Side-chain swaps in a minibinder against the molybdopterin synthase sulfur carrier subunit

The target was the sulfur carrier subunit of molybdopterin synthase, a small protein that delivers sulfur during molybdenum cofactor synthesis. Its site combined several strands, the neighboring loops and the C-terminal tail.

Target sequence: MSVTVRYFAAAEEIAGTPAEQRGAATVGELRAQLLAAHPGFDGVLPRCALLVDGARVDDEHLLTGSETIDVLPPFAGG

Starting binder, 78 residues: SAAQLVAALFAFIGTLQKIFRKFPNSGDALDYIMDNLQEIQRQLHANRKYIDKGIRKEIQQRIKDLKQFVRDQMKALQ

The predicted pose of the binder on its target:
Amino acid sequence: MSVTVRYFAAAEEIAGTPAEQRGAATVGELRAQLLAAHPGFDGVLPRCALLVDGARVDDEHLLTGSETIDVLPPFAGG
Amino acid sequence: SAAQLVAALFAFIGTLQKIFRKFPNSGDALDYIMDNLQEIQRQLHANRKYIDKGIRKEIQQRIKDLKQFVRDQMKALQ
């Protein structure tokens, strides 16, 4: 039960990697894991769009372990 | 600095174009792109005094072009 998490733009800088594998049963659990693993997301991750195979979902959304999660940060001006 | 802002604007437009290519059939991704193009326009206007006119026109043209592609794709998904 492992999903691929990909990070774009500022999210990649915060995570320190363009991609990683995470085991989570729901999107909400995934968010908690990302916050725990990447402290720089504190206050930032709620403003990111998380797309599960290209779609926005609620935190209760079940993950089967074959999905791709894309973390799309908002534009942060200079 | 104005140079850092210009670099960030060009880079983020590139990121939005990449997302468009990856998720052309996701209404949620298209909404994300449109929302961030509006934010980029706001930042460009707010900082217009610090950015060269030629550079502002180039950024505006890239925004206009991507908005049109996204609008056309949204219409196609109706």
């Amino acid at each position: 039960m492992s999903v691929t998490v990909r990070y774009f733009a500022a999210a990649e800088e915060i995570a320190g990697t363009p991609a990683e594998q995470r085991g989570a049963a729901t999107v909400g659990e995934l968010r908690a894991q990302l916050l725990a693993a990447h402290p720089g997301f504190d206050g930032v991750l709620p403003r990111c769009a998380l797309l599960v195979d290209g779609a926005r979902v609620d935190d209760e959304h079940l993950l089967t372990g074959s999905e791709t999660i894309d973390v799309l940060p908002p534009f942060a001006g200079g | 600095s104005a140079a850092q802002l210009v670099a960030a604007l060009f880079a983020f437009i590139g990121t939005l174009q990449k997302i468009f290519r990856k998720f052309p059939n996701s209404g949620d991704a298209l909404d994300y792109i449109m929302d961030n193009l509006q934010e980029i326009q706001r930042q460009l206007h707010a900082n217009r005094k610090y950015i060269d006119k030629g550079i502002r026109k180039e950024i505006q043209q890239r925004i206009k072009d991507l908005k049109q592609f996204v609008r056309d794709q949204m219409k196609a998904l109706q």

The target's strands presented hydrophobic Phe8 and Leu72 alongside charged Arg6 and Asp70, a loop supplied Gly54 to Arg56, and the tail carried Pro73, Pro74 and Phe75. The binder met this surface with helix 1, helix 2 and the loop between them. All structures and binding outcomes here were computed, and none came from an assay.

1. Next to the starting design, the D28Q mutant was predicted to bind worse. Asp28, in binder helix 2, had rested against target Arg56 and hydrogen-bonded to its backbone. The mutant could not be placed reliably on the target, so it is only an inference that the longer, neutral glutamine fitted that loop poorly. Asp28 stayed.

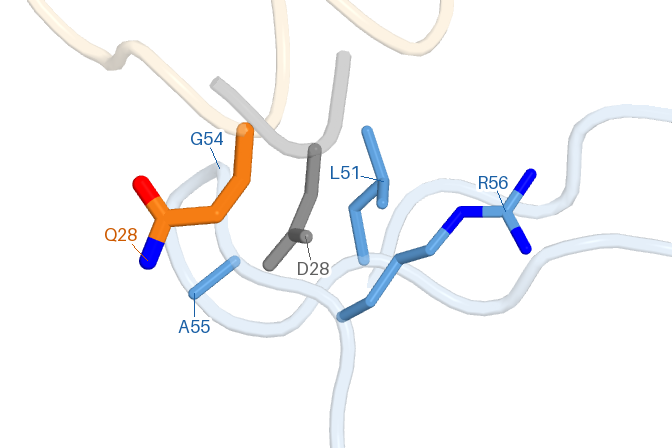
D28Q, with the old side chain in gray, the new one in orange, and target Leu51, Gly54, Ala55 and Arg56 in blue. Each close-up shows one of several predicted models, with close polar atoms joined by dashes; the description keeps to bonds found in a majority of the models.

2. In silico, K22L raised affinity greatly. Lys22, in binder helix 1, had held its positive charge close to target Arg6, whereas leucine packed against target Phe8. The swap probably traded repulsion for a hydrophobic contact. Elsewhere, binder Tyr32 gained packing on target Pro73, and binder Glu39 left target Phe75. This mutant became the best design so far.

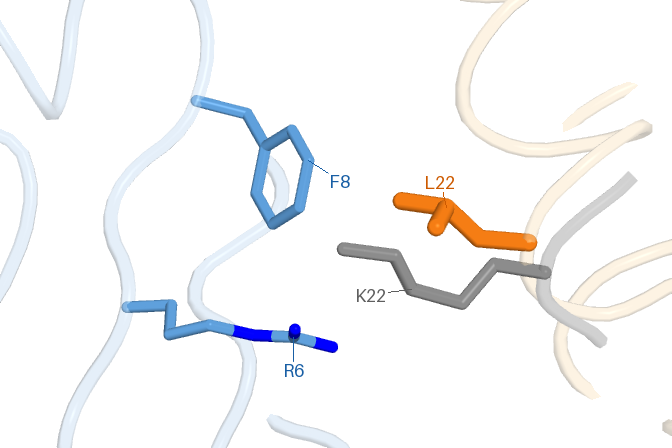
K22L beside target Arg6 and Phe8.

3. The call for F23D was that predicted binding went down. Phe23, in the binder's loop, had lain against target Gly54 and Asp70. Aspartate gave up that packing and set a negative charge near Asp70, and either change could have contributed. The swap was dropped.

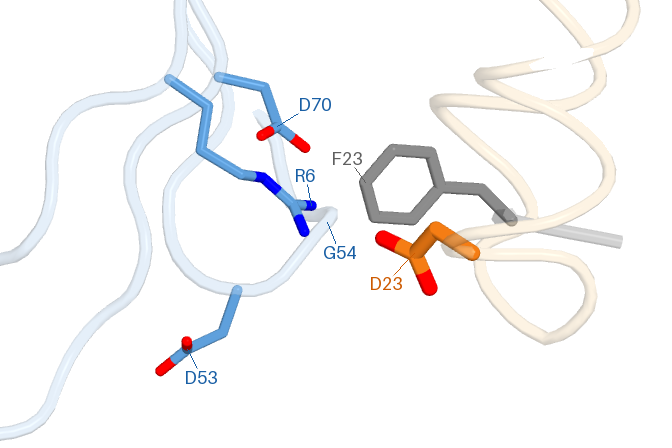
F23D with target Arg6, Asp53, Gly54 and Asp70.

4. D28Y sharply weakened modelled binding. No dependable arrangement of the complex emerged, leaving tyrosine's contacts unknown. A bulky ring was plausibly a poor substitute for the short carboxylate that had bonded to the backbone of target Arg56. The binder kept Asp28.

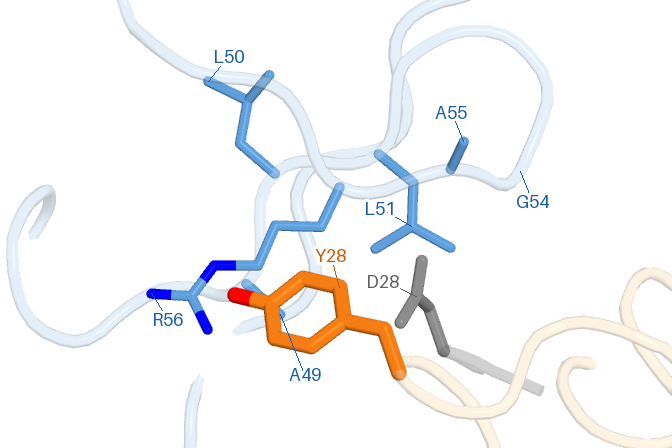
D28Y with target residues including Leu51, Ala55 and Arg56.

5. With F12M, computed binding fell a long way. Phe12, in binder helix 1, had touched target Ala9, Pro74 and Phe75, bridging a loop and the tail. The mutant's position was uncertain, but flexible methionine may have been unable to replace that broad, flat ring. Phe12 was retained.

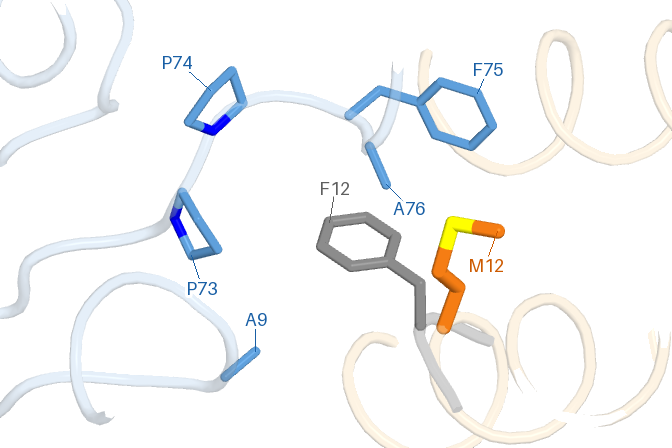
F12M with target Ala9 and Pro73 through Ala76.

6. Next to the best design so far, the N36I mutant was predicted to bind far worse. Asn36, in binder helix 2, had hydrogen-bonded to the backbone of target Phe75, which an isoleucine side chain cannot do. Isoleucine found no lasting contact and the binder shifted, parting its Leu5 and Ala8 from target Phe75 and its Phe12 from target Ala9. The bond seemed to help align binder and tail, and Asn36 stayed.

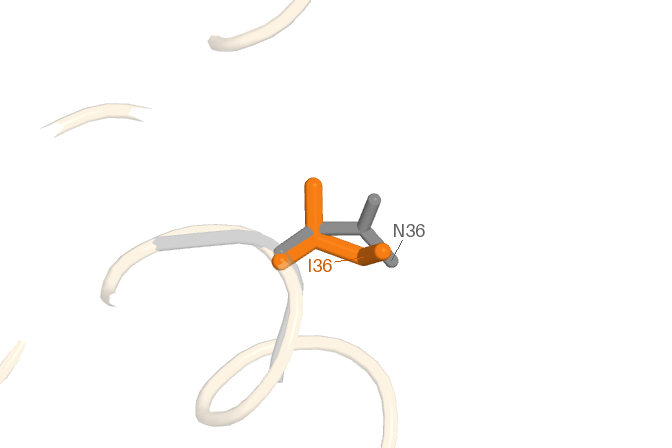
N36I, with the old binder laid onto the new pose and no target residue near enough to draw.

7. In silico, Y32R lowered affinity severely. Tyr32, in binder helix 2, had packed against target Ala49, Leu72 and Pro73 while hydrogen-bonding to the Pro73 backbone. Arginine made no consistent contact, and the binder sat differently. A flexible, charged side chain presumably suited this nonpolar patch badly. The swap was discarded.

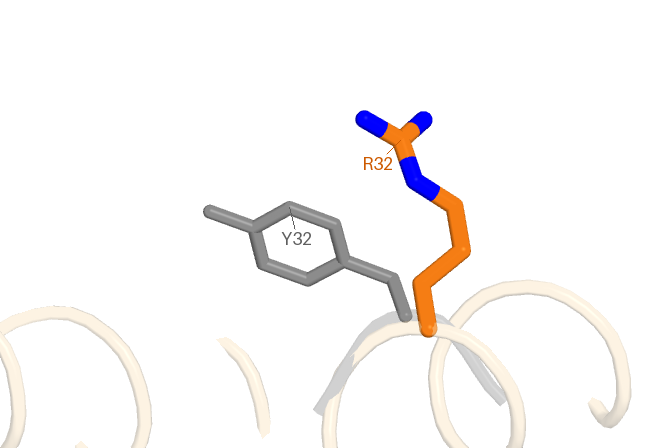
Y32R, with the old binder superimposed on the new pose and no target residue within drawing range.

8. The call for I40L was that predicted binding stayed about flat. At this position in binder helix 2, isoleucine and leucine each leaned on target Phe75, suggesting that the exact branching mattered little. Ile40 remained.

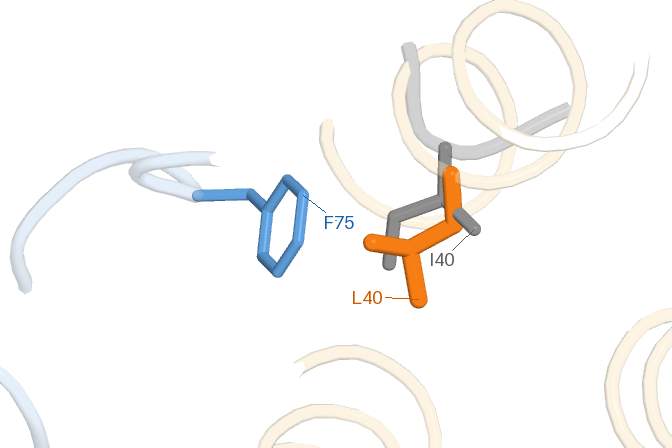
I40L beside target Phe75.

9. L5K left modelled binding essentially unchanged. Leu5, early in binder helix 1, had touched target Phe75 and Gly77, while lysine had no regular partner. Target Phe75 also lost binder Ala8 but regained binder Glu39. The leucine's packing appeared dispensable, though the swap was not adopted.

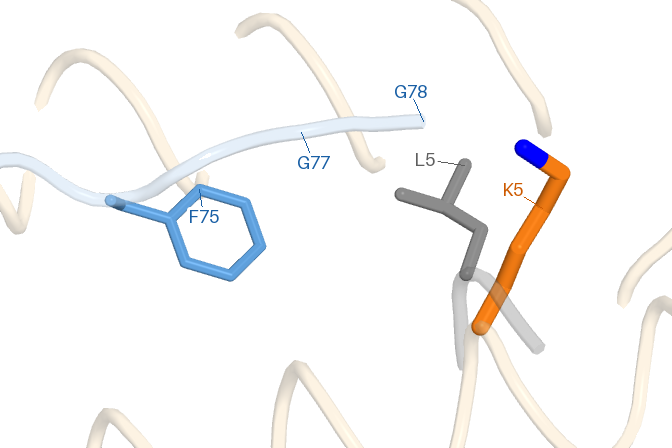
L5K with target Phe75, Gly77 and Gly78.

10. With F23L, computed binding went up. In the binder's loop, leucine kept phenylalanine's contact with target Asp70 and exchanged target Gly54 for Phe8. Binder Ser26 now packed against Gly54, while binder Leu5 left target Phe75. A smaller side chain that was still hydrophobic apparently fitted better here. The best design so far now carried K22L and F23L.

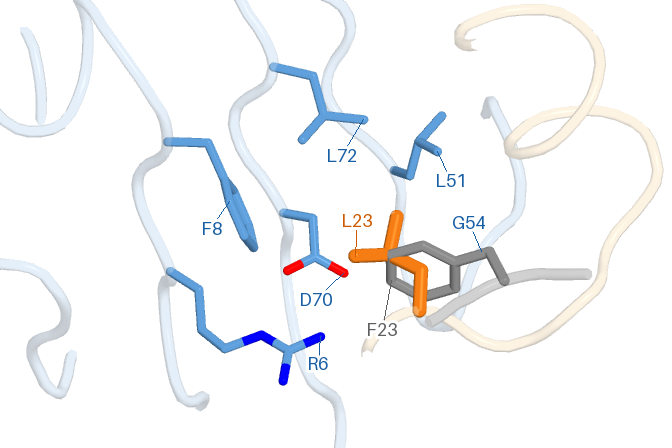
F23L with target residues including Phe8, Gly54 and Asp70.

11. Next to the best design so far, the F12G mutant was predicted to bind much worse. Glycine only grazed target Phe75, where the ring had covered Ala9, Pro74 and Phe75. Binder Ala8 and Leu9 also lost Phe75. Packing of binder Asn36 on Phe75 and a backbone hydrogen bond between binder Leu22 and target Arg6 did not compensate. As with methionine, the missing ring was the likely cause, and Phe12 stayed.

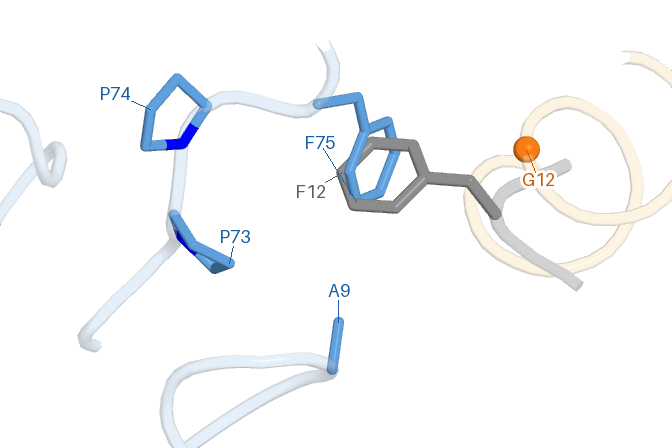
F12G with target Ala9, Pro73, Pro74 and Phe75.

12. In silico, A8H did not appreciably alter affinity. Ala8, in binder helix 1, had sat against target Phe75, and histidine did the same. The larger side chain seemed to be accommodated without finding a new partner. It was not carried forward.

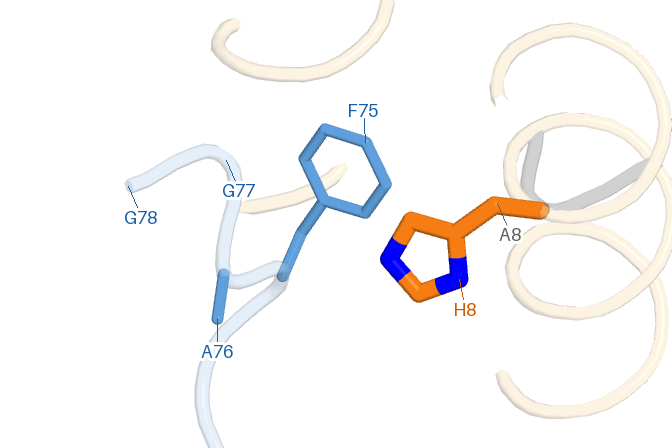
A8H with target Phe75 through Gly78.

13. The call for A8Y was that predicted binding dropped. Tyrosine preserved alanine's packing against target Phe75 and added a hydrogen bond to the backbone of target Ala76, so the contacts did not explain the loss. An added hydrogen bond was no guarantee of a gain, and the binder kept Ala8.

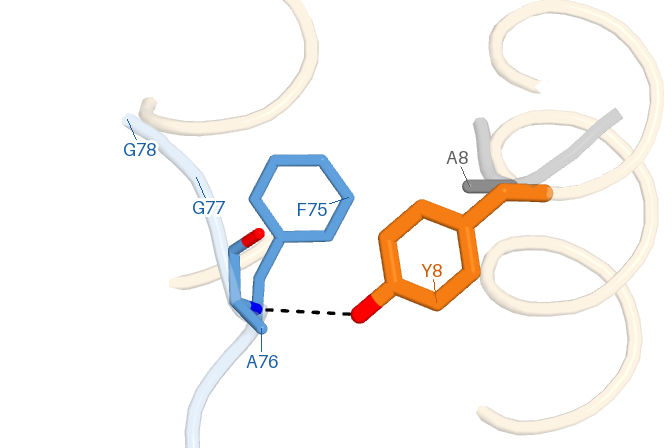
A8Y with target Phe75 through Gly78.

14. T15F left modelled binding about where it was. Thr15, in binder helix 1, had only brushed target Phe8 and Ala9, and phenylalanine packed against them. Binder Leu23 gained target Leu72, and binder Pro24 gained target Asp53. However, binder Phe12, Lys18 and Ile19 lost target Ala9, Phe8 and Leu72, respectively. Gains and losses may have cancelled, and Thr15 remained.

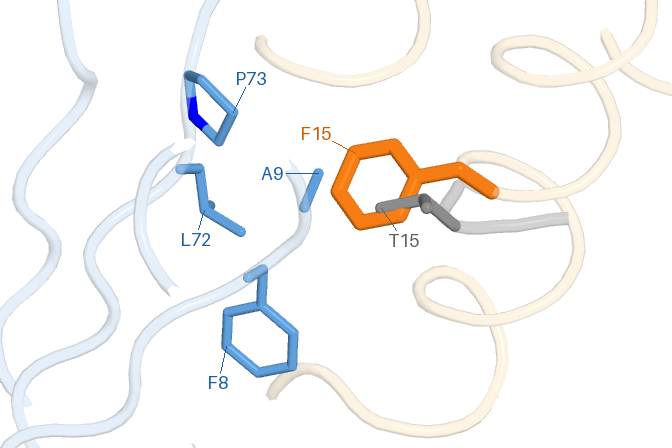
T15F with target Phe8, Ala9, Leu72 and Pro73.

15. With L23S, computed binding went down. Leucine in the binder's loop had rested on target Phe8 and Asp70, whereas serine scarcely reached target Arg6 and Asp70. Together with the aspartate mutant, this suggested that the position needed nonpolar bulk. Leu23 was kept.

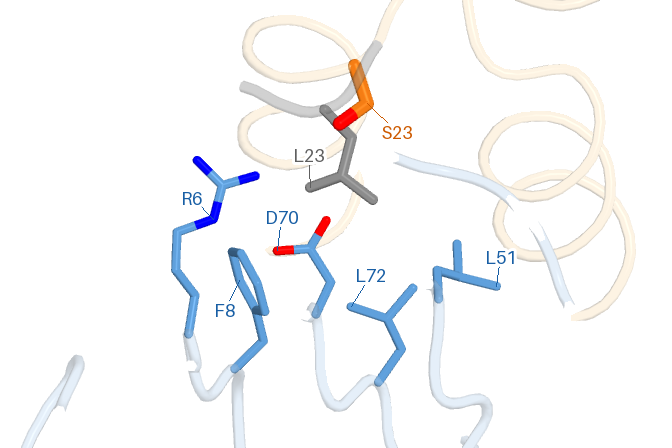
L23S with target residues including Arg6, Phe8 and Asp70.

16. Next to the best design so far, the S26N mutant was predicted to bind far worse. Ser26, in the binder's loop, had touched target Gly54 and hydrogen-bonded to its backbone. Asparagine kept the contact without the bond, and binder Leu23 lost target Phe8. Although asparagine is polar too, its reach and geometry probably did not match. Ser26 stayed.

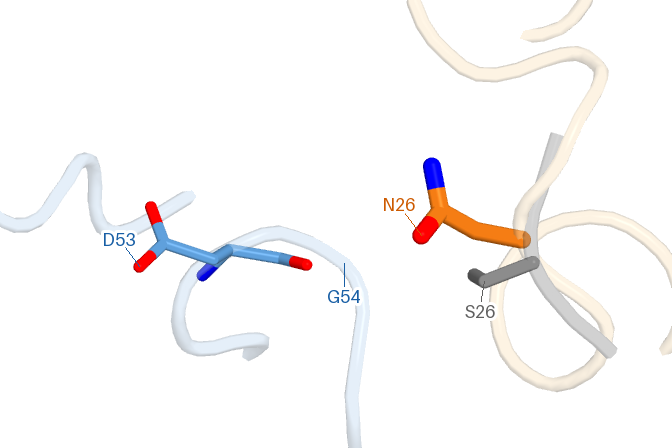
S26N beside target Asp53 and Gly54.

17. In silico, D28T lowered affinity. Binder Asp28 had lain against target Ala55 and Arg56 and bonded to the Arg56 backbone. Threonine packed against target Leu51 and Arg56 without that bond, and binder Leu23 lost target Phe8. With glutamine and tyrosine also disfavored, aspartate's particular length and hydrogen bonding seemed to matter, and it was retained.

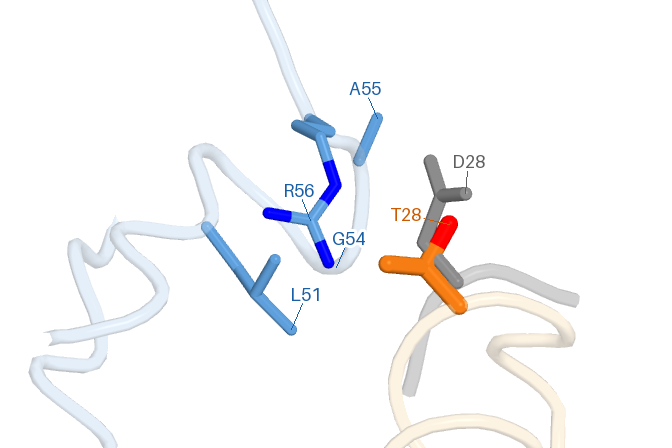
D28T with target Leu51, Gly54, Ala55 and Arg56.

18. N36L greatly weakened modelled binding. The mutant had no trustworthy placement on the target. Leucine is close to asparagine in size but, like isoleucine, lacks the amide that had bonded to the backbone of target Phe75, which again pointed to that bond. The binder kept Asn36.

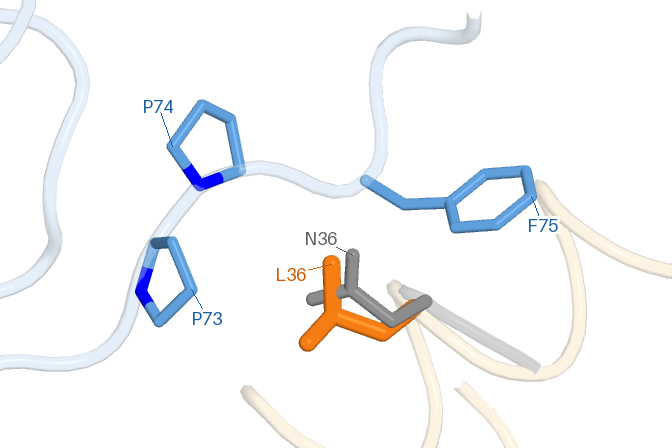
N36L with target Pro73, Pro74 and Phe75.

19. With I19V, computed binding went up. Valine, in binder helix 1, packed against target Phe8 and Leu72 just as isoleucine had, so the contacts did not account for the gain. The shorter side chain may have eased crowding. The swap was kept.

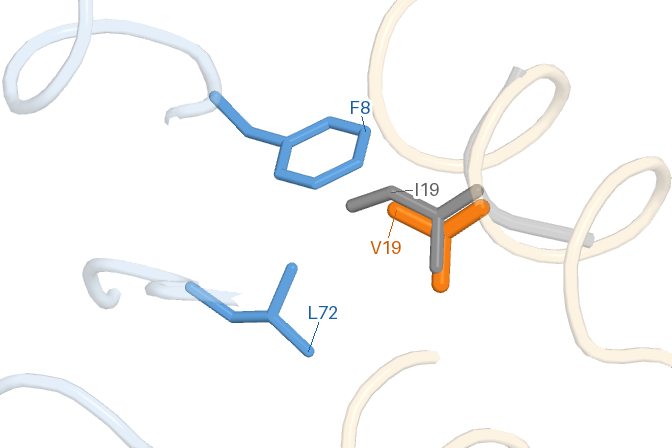
I19V beside target Phe8 and Leu72.

The best design overall carried I19V, K22L and F23L. It was predicted to bind far better than the start, and its interface was modelled with confidence.

Final sequence: SAAQLVAALFAFIGTLQKVFRLLPNSGDALDYIMDNLQEIQRQLHANRKYIDKGIRKEIQQRIKDLKQFVRDQMKALQ

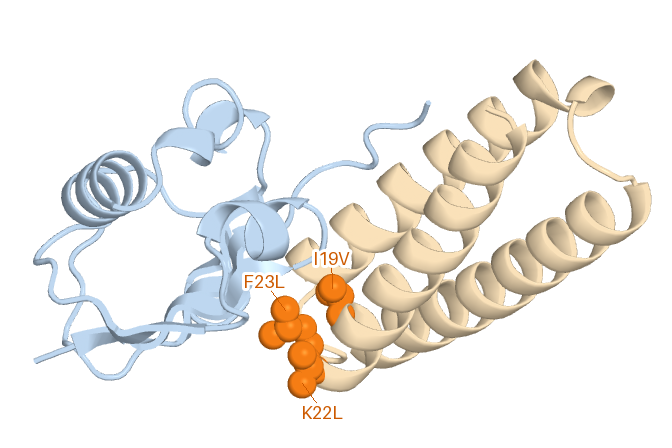
The whole final complex, with the target in pale blue, the binder in pale orange and the side chains that differ from the start as orange spheres.

Over the target's strands, the predictions favored modestly sized aliphatic side chains: binder Val19 on target Phe8 and Leu72, binder Leu22 on Phe8, and binder Leu23 against target Asp70. Along the tail they favored aromatic rings, with binder Phe12 on target Ala9, Pro74 and Phe75, and binder Tyr32 on target Leu72 and Pro73. They also favored polar groups placed to meet the target's backbone: binder Ser26, Asp28, Tyr32 and Asn36 hydrogen-bonded to target Gly54, Arg56, Pro73 and Phe75, respectively.

Binder positions 5, 15 and 40 tolerated the swaps tried, and position 8 accepted histidine but fared worse with tyrosine. The predictions argued against a positive charge near target Arg6, a negative charge near target Asp70, a small polar residue at binder position 23, removal of the binder's Phe12 or Tyr32 ring, and any trade of those backbone hydrogen bonds for packing alone.